Interviewer: The target is the DeoR-like transcriptional repressor C-terminal sensor domain-containing protein, with the sequence MGPVADQAIAALHFDLLFLGVHGISVEAGLSTPNLAEAETNRRLVQSARRVVVVADHTKWGTVGLSSFASLGQVDTLVTDSGLPQEARAEVSEHLRRLVVAGEPAEL

The starting antibody Fv, numbered sequentially along each chain (H: for heavy, L: for light, no prefix for target residues), is VH: QVQLQQPGTDLVKPGASVKLSCKASGYDDEDKLMHWVKQRPGQGLEWIGNIDLETGKTNQNEKFKNKATLTVDKSSSTAYMHLSSLTSEDSAVYYCAILKYGLRYWGQGTTLTVSS VL: DIVMTQSQKFMSTSVGDRVSVTCKASQNVNDFLAWYQQKPGQSPKALIYSANKRQSGVPDRFTGSGSGTDFTLTISDVQSEDLTEYFCEQTIRRPYTFGGGTKLEIK

Folding the sequences together gives this model.
Amino acid sequence: MGPVADQAIAALHFDLLFLGVHGISVEAGLSTPNLAEAETNRRLVQSARRVVVVADHTKWGTVGLSSFASLGQVDTLVTDSGLPQEARAEVSEHLRRLVVAGEPAEL
Amino acid sequence: QVQLQQPGTDLVKPGASVKLSCKASGYDDEDKLMHWVKQRPGQGLEWIGNIDLETGKTNQNEKFKNKATLTVDKSSSTAYMHLSSLTSEDSAVYYCAILKYGLRYWGQGTTLTVSS
Amino acid sequence: DIVMTQSQKFMSTSVGDRVSVTCKASQNVNDFLAWYQQKPGQSPKALIYSANKRQSGVPDRFTGSGSGTDFTLTISDVQSEDLTEYFCEQTIRRPYTFGGGTKLEIK
Repeated sequence: MGPVADQAIAALHFDLLFLGVHGISVEAGLSTPNLAEAETNRRLVQSARRVVVVADHTKWGTVGLSSFASLGQVDTLVTDSGLPQEARAEVSEHLRRLVVAGEPAEL
Repeated sequence: QVQLQQPGTDLVKPGASVKLSCKASGYDDEDKLMHWVKQRPGQGLEWIGNIDLETGKTNQNEKFKNKATLTVDKSSSTAYMHLSSLTSEDSAVYYCAILKYGLRYWGQGTTLTVSS
Repeated sequence: DIVMTQSQKFMSTSVGDRVSVTCKASQNVNDFLAWYQQKPGQSPKALIYSANKRQSGVPDRFTGSGSGTDFTLTISDVQSEDLTEYFCEQTIRRPYTFGGGTKLEIK
């Protein structure tokens, strides 16, 4: 599995954005502890056709200082096998697609 | 396609208990939470809670914690809702449903009548 | 608990008209708002999810709009089969809650 987060490449990938986040949750959406990063990320998400969030399982349920997008703006969450089954079910209720690294896709 | 099978009607006496069923088929591994919703005539819809079909773990509306108990039989893919100490206020249509990416897929509902 | 309010219980309209059904949340629900249609004796049918995304098979005359706390379901070119009941639901925070419903009737 290659590097998962490259937040710097938004201008070259208008059709598809890969975005690392410090926090992802249903209520707070995507969040970060850094206000300047939040402003940049907000603009990037608004410019992308599809948003793929890449975050390890510890980021689910984590809320940073500033929210910059809702989960409705996220196409896919890519995470790792540490995400518990109960959390995976909750993700599916609120996100279009979940990919768990190192596991076969059943869809 | 997800299919949710519920019995159409049940008639019970006040003070009794009833166990409503919802058999699920055609769902994938991401459709693991079964929700229950109550609808009384003229009073809209109320979320009762949900249950994880694999683990049996529940999240429940506090309003219903002493009225409804949610369980699952994983081997038959059947979710159950046990309603206790029935009164006329429990007469309603009870739906099971799955929530997937903000969309609910509904069973046909069970009409429960609590009557003397 | 988040209260979902549909202020008009009944609305009169005619075939061919444009009608708007409103739903107000007592707290921000982002875009986790769905609209359902329910005909007498039937289970609810999903029309709109994520505030403005139309479910597959739903006619183009149904449009969802709004975000945050104020939401609208608009039906253009009303058909006779549309003269039934509509509910909103929020799914941002448990307990999930529904609006009280709006029934469209012939004028």

Designer: Every structure and binding effect discussed here is computed, not measured.

Interviewer: What does L:T91S do?

Designer: Predicted binding is unchanged, so the starting design remains the incumbent. In CDR-L3, L:T91 hydrogen-bonds to H94 through its backbone, while the serine only grazes that residue. The bond seems dispensable.

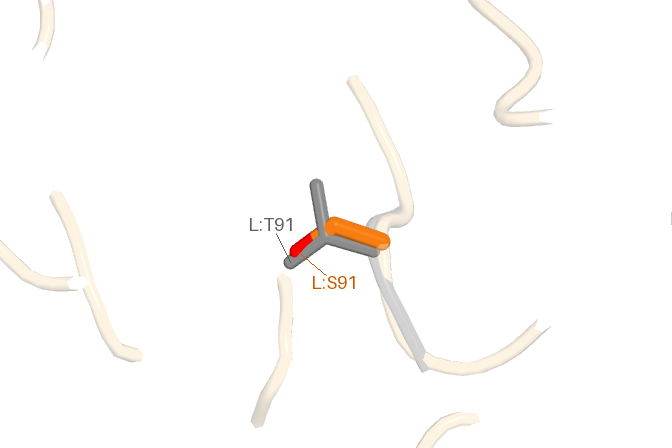
L:T91S has no target residue near enough to draw; close-ups show old side chains in gray, new ones in orange and target residues in blue. Only one of the repeated predictions is pictured each time, with dashes for its possible hydrogen bonds; some don't hold up in repeat predictions, and the text doesn't count them.

Interviewer: And L:D31S, in CDR-L1?

Designer: It is expected to reduce affinity sharply and is discarded. The aspartate hydrogen-bonds to S70 in a target loop, whereas the variant has no reliable bound pose. Serine may be too short to keep that link.

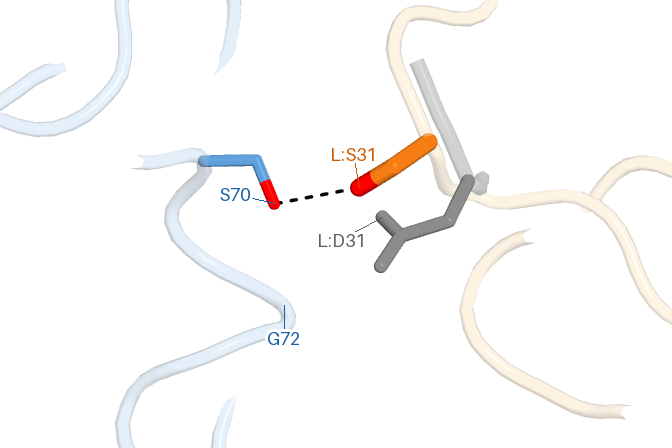
L:D31S is shown with target S70 and G72.

Interviewer: How does H:D31Y/L99M/Y101R fare?

Designer: Predicted binding is improved, making this the incumbent. In CDR-H1, H:D31 has no lasting contact, but the tyrosine lies against Q85, R88, A89 and L98 and hydrogen-bonds to R88. In CDR-H3, H:M99 packs against E93, which the leucine only brushes. H:R101 moves its backbone-to-backbone hydrogen bond from S92 to E93, keeping the packing on R96 but not L95. The L:T91 bond disappears. Added packing plausibly helps, but no single mutation can take the credit.

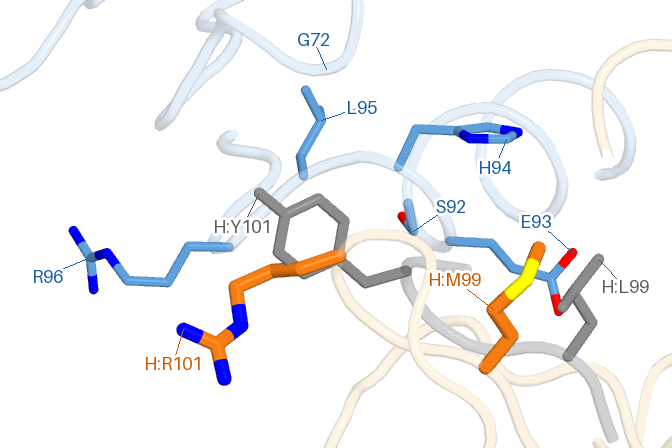
H:L99M and H:Y101R are shown with target S92, E93, H94, L95 and R96.

Interviewer: What about H:K100W, also in CDR-H3?

Designer: The incumbent stays, as predicted binding is about the same. The lysine scarcely meets E93, while tryptophan rests on L95 and R96. The pose shifts, giving H:E30 a salt bridge to R96 and contact with R97, and bringing H:L33 against S92. However, H:Y31 loses Q85 and R88, so gains and losses may cancel.

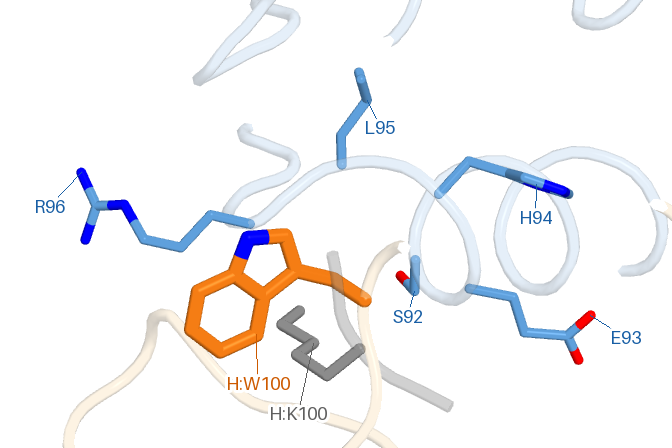
H:K100W is shown with target residues S92 through R96.

Interviewer: Take H:D52G with L:D31N/T91R.

Designer: That combination is computed to be unfavorable and is dropped. Glycine removes a faint CDR-H2 contact with Q85 and A89. L:N31 keeps the bond to S70, and L:R91 still only grazes H94. Elsewhere, H:Y31 gains a hydrogen bond to E103 and H:R101 one to L95, but H:Y31 leaves Q85 and L:K53 loses its bond to the G72 backbone. The responsible mutation cannot be singled out.

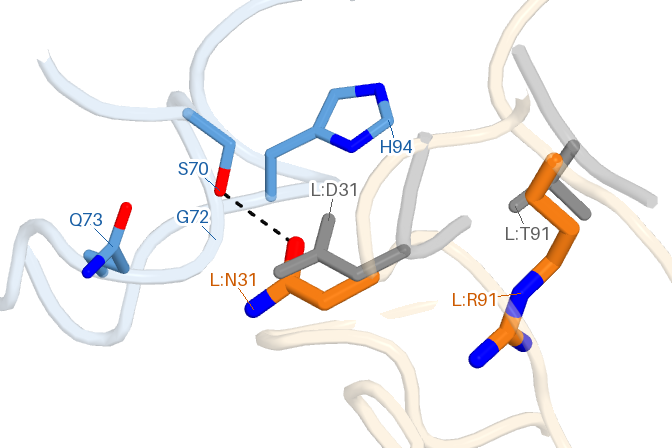
L:D31N/T91R is shown with target S70, G72, Q73 and H94.

Interviewer: What happens with H:L33R?

Designer: It is expected to enhance affinity and joins the incumbent. This CDR-H1 leucine packs against A89 and E93 on a target helix. Arginine keeps the A89 contact, packs on E90 and forms salt bridges with E90 and E93, although H:Y31 slips off Q85. A long, positive side chain probably suits this acidic face better than a purely hydrophobic one.

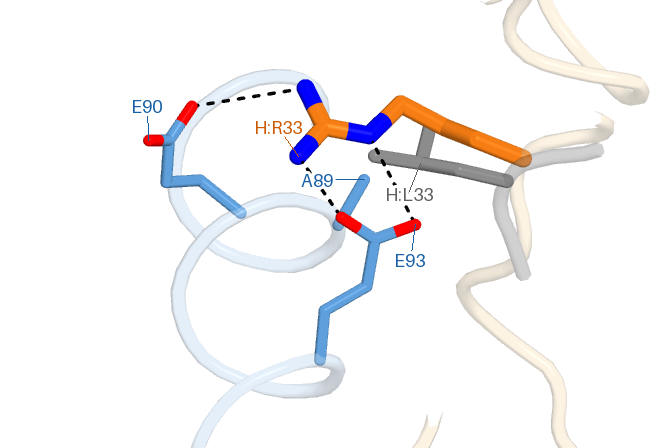
H:L33R is shown with target A89, E90 and E93.

Interviewer: And H:Y31D/R33L/M99L?

Designer: Predicted binding is greatly reduced, so the incumbent stands. These reversions remove the tyrosine on R88 and L98, the arginine's salt bridges and the methionine on E93, and no dependable pose remains. Only H:Y101R now separates this variant from the start, suggesting that it cannot deliver the earlier gain alone.

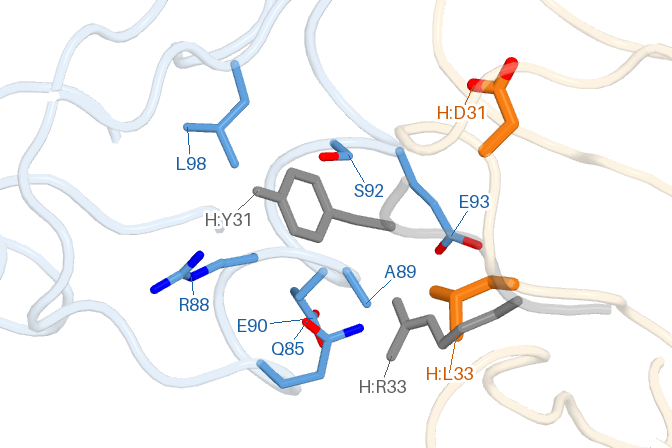
H:Y31D/R33L is overlaid on the earlier design's pose, with target R88, A89, E90, E93 and L98.

Interviewer: What does L:F32T do in CDR-L1?

Designer: The mutation is computed to be favorable and is carried forward. Phenylalanine packs against V26, L71, G72 and H94, while threonine just brushes H94. H:R101 gains a backbone-to-backbone bond with L95, and H:R33 loses its E90 salt bridge. These contacts do not readily explain the gain, though removing the ring may let CDR-H3 settle better.

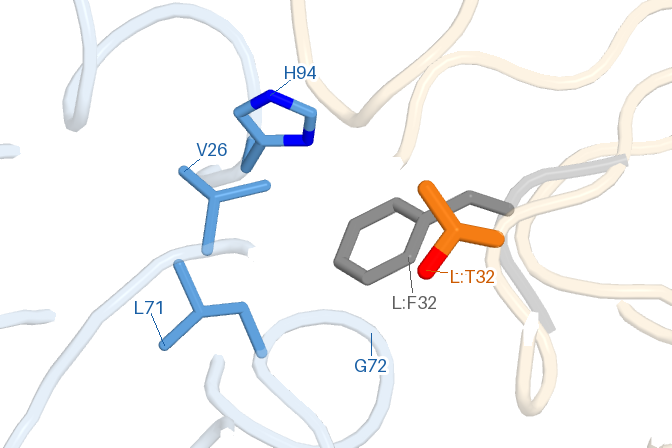
L:F32T is shown with target V26, L71, G72 and H94.

Interviewer: How about H:K57Y, in CDR-H2?

Designer: No real change in affinity is expected, and the lysine stays. Tyrosine keeps the packing on E86 but cannot form lysine's salt bridge. Meanwhile, H:K100 gains a hydrogen bond to the S92 backbone and H:R101 loses its bond to L95. The charge pair appears optional.

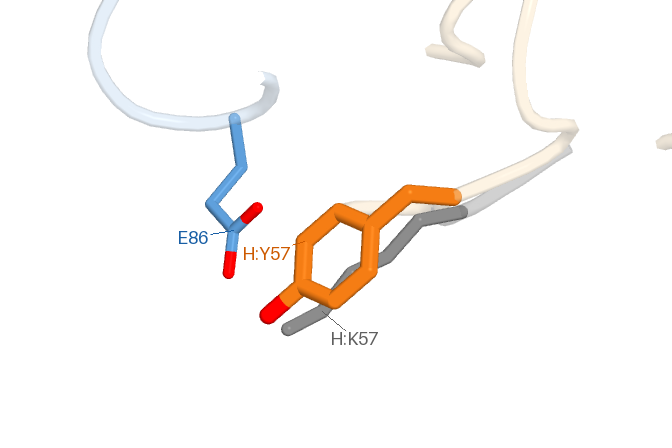
H:K57Y is shown with target E86.

Interviewer: Consider H:H35K/K57R with L:R94N.

Designer: The set is computed to be strongly unfavorable and is rejected. In the incumbent, H:H35 hydrogen-bonds to E93, H:K57 pairs with E86, and L:R94 in CDR-L3 pairs with E90. The variant yields no trustworthy pose. All of these sites face the same helix, and their effects cannot be separated here.

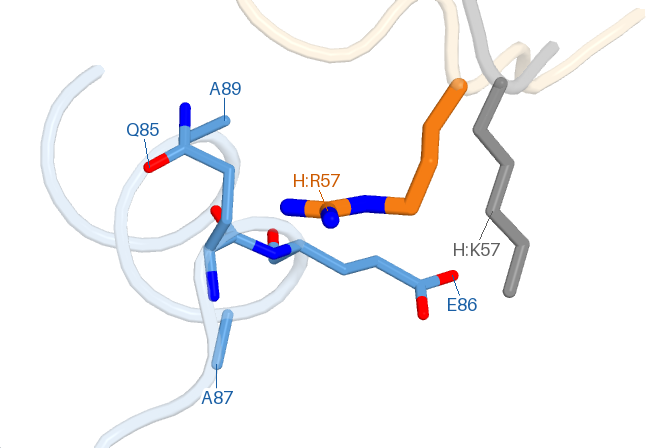
H:K57R is overlaid on the earlier design's pose, with target Q85, E86, A87 and A89.

Interviewer: What comes of H:Y31N/D52F with L:T32I?

Designer: Predicted binding holds level, so none is adopted. H:N31 keeps the packing on R88 but loses the L98 contact and a backbone hydrogen bond to S92. H:F52 covers Q85, E86 and A89, where aspartate hardly makes contact, and L:I32 sits more fully against H94. The extra packing may offset the loss of tyrosine.

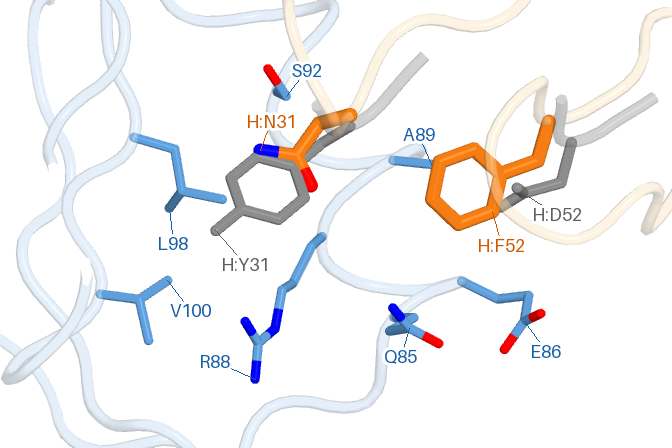
H:Y31N/D52F is shown with target Q85, E86, R88, A89, S92 and L98.

Interviewer: And L:Q55L?

Designer: It is computed to be neutral and is left out. Neither side chain at this CDR-L2 position makes steady contact with the target, which probably explains the indifference.

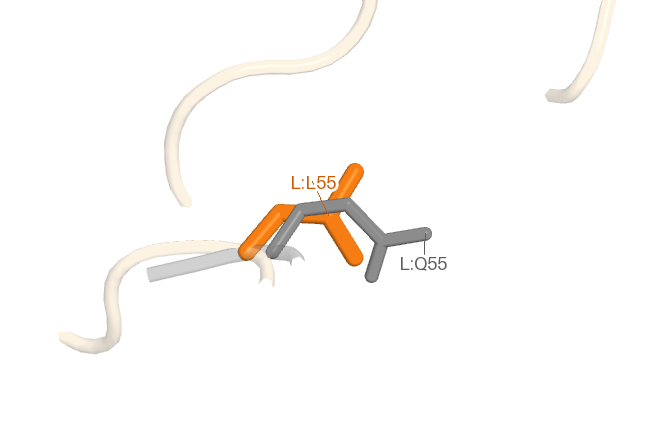
L:Q55L is shown with no target residue close enough to draw.

Interviewer: What is the effect of H:T55Q?

Designer: Predicted binding is essentially unchanged, and threonine remains. Both residues rest against Q85 from CDR-H2, so glutamine's longer reach and amide seem to add nothing.

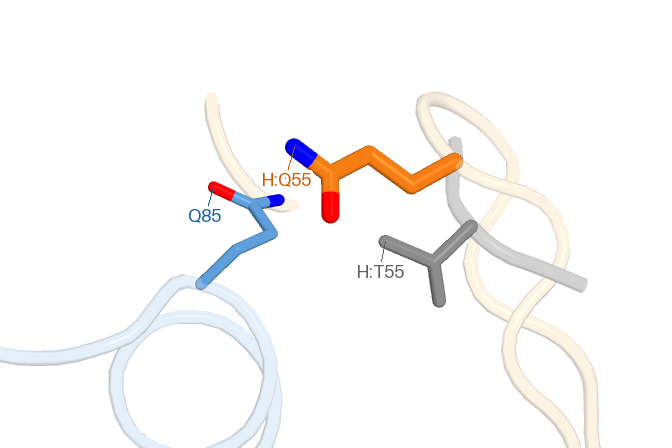
H:T55Q is shown with target Q85.

Interviewer: How does L:D31E compare?

Designer: Expected affinity matches the incumbent's, so aspartate is kept. Glutamate preserves the hydrogen bond to S70, as asparagine does in the earlier combination. Together with the serine result, this suggests a need for a polar group with enough reach.

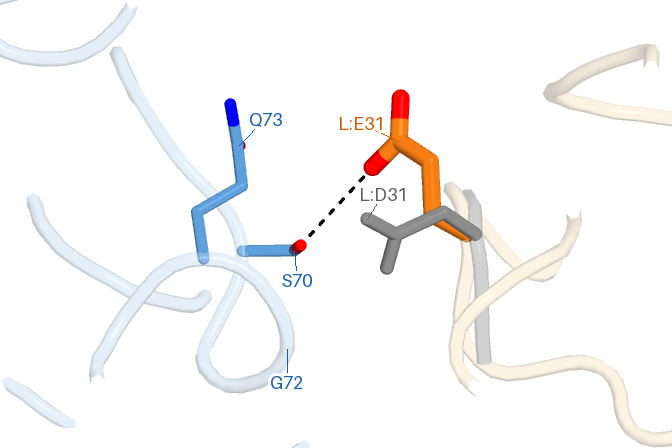
L:D31E is shown with target S70, G72 and Q73.

Interviewer: What about H:K57H?

Designer: Again the computed effect is neutral, and the incumbent holds. Like tyrosine, histidine packs on E86 without the salt bridge, supporting the idea that positive charge is unnecessary here.

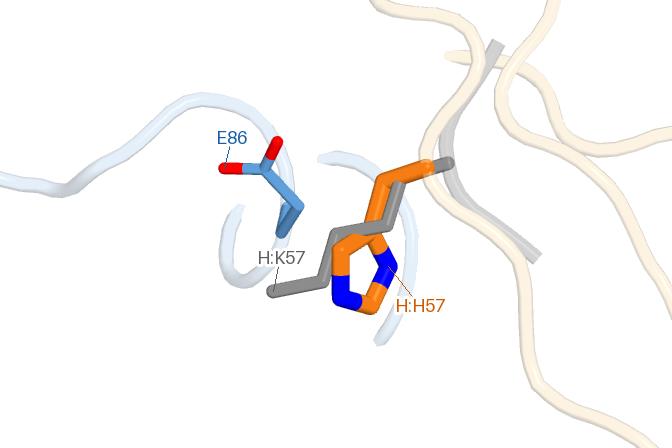
H:K57H is shown with target E86.

Interviewer: And H:D52L?

Designer: Predicted binding hardly moves, so it is not kept. Leucine replaces aspartate's faint contact with packing on Q85 and E86, while H:K57 loses its salt bridge. Extra hydrophobic contact at this end of the helix seems to bring little.

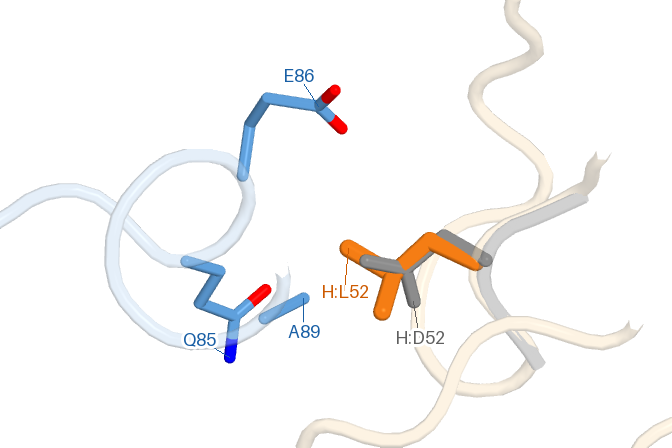
H:D52L is shown with target Q85, E86 and A89.

Interviewer: What does L:R94S do?

Designer: It leaves predicted binding about where it is, and arginine stays. Serine gives up the E90 salt bridge and makes no stable contact in its place. Since the bridges from L:R94 and H:K57 are each dispensable, suspicion for the earlier collapse falls on H:H35K, although that mutation is never tested alone.

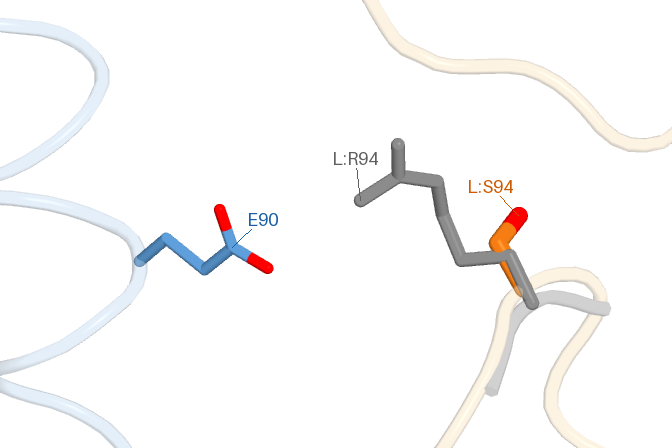
L:R94S is shown with target E90.

Interviewer: Which design is best overall?

Designer: The one carrying H:D31Y/L33R/L99M/Y101R and L:F32T, with a confidently modelled interface and predicted binding far better than at the start. Its sequence is VH: QVQLQQPGTDLVKPGASVKLSCKASGYDDEYKRMHWVKQRPGQGLEWIGNIDLETGKTNQNEKFKNKATLTVDKSSSTAYMHLSSLTSEDSAVYYCAIMKRGLRYWGQGTTLTVSS VL: DIVMTQSQKFMSTSVGDRVSVTCKASQNVNDTLAWYQQKPGQSPKALIYSANKRQSGVPDRFTGSGSGTDFTLTISDVQSEDLTEYFCEQTIRRPYTFGGGTKLEIK

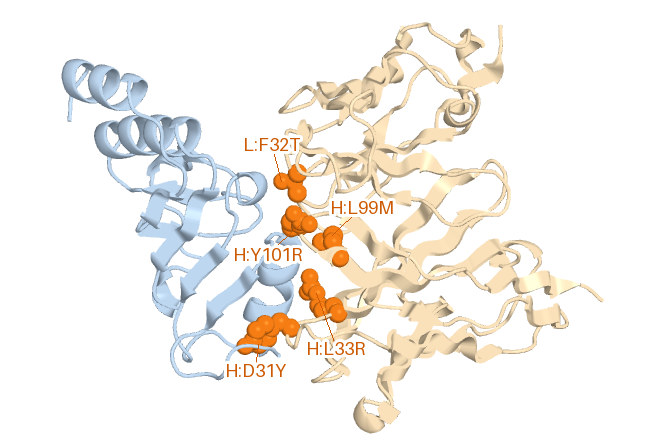
The final complex shows the target in pale blue, the binder in pale orange and side chains that differ from the start as orange spheres.

Interviewer: What does this target want from a binder?

Designer: The predictions favor a grip centered on the helix around E93. That glutamate takes a salt bridge from H:R33, a hydrogen bond from H:H35, packing from H:M99 and backbone bonds from H:R101 and H:G102. H:Y31 extends the grip over R88 and L98, though asparagine is tolerated alongside other changes.

On the light chain, they favor aspartate or glutamate at L:31 to reach S70, and threonine over phenylalanine at L:32. The model also retains bonds from L:N30 and L:R93 to E27, and from L:K53 to G72, though these positions are untested. H:52, H:55, H:57 and L:94 accept some substitutions without predicted gain.

The predictions argue against serine at L:31, against reverting H:31, H:33 and H:99 together and, less certainly, against lysine at H:35. They give no reason to add bulk merely to make more contact.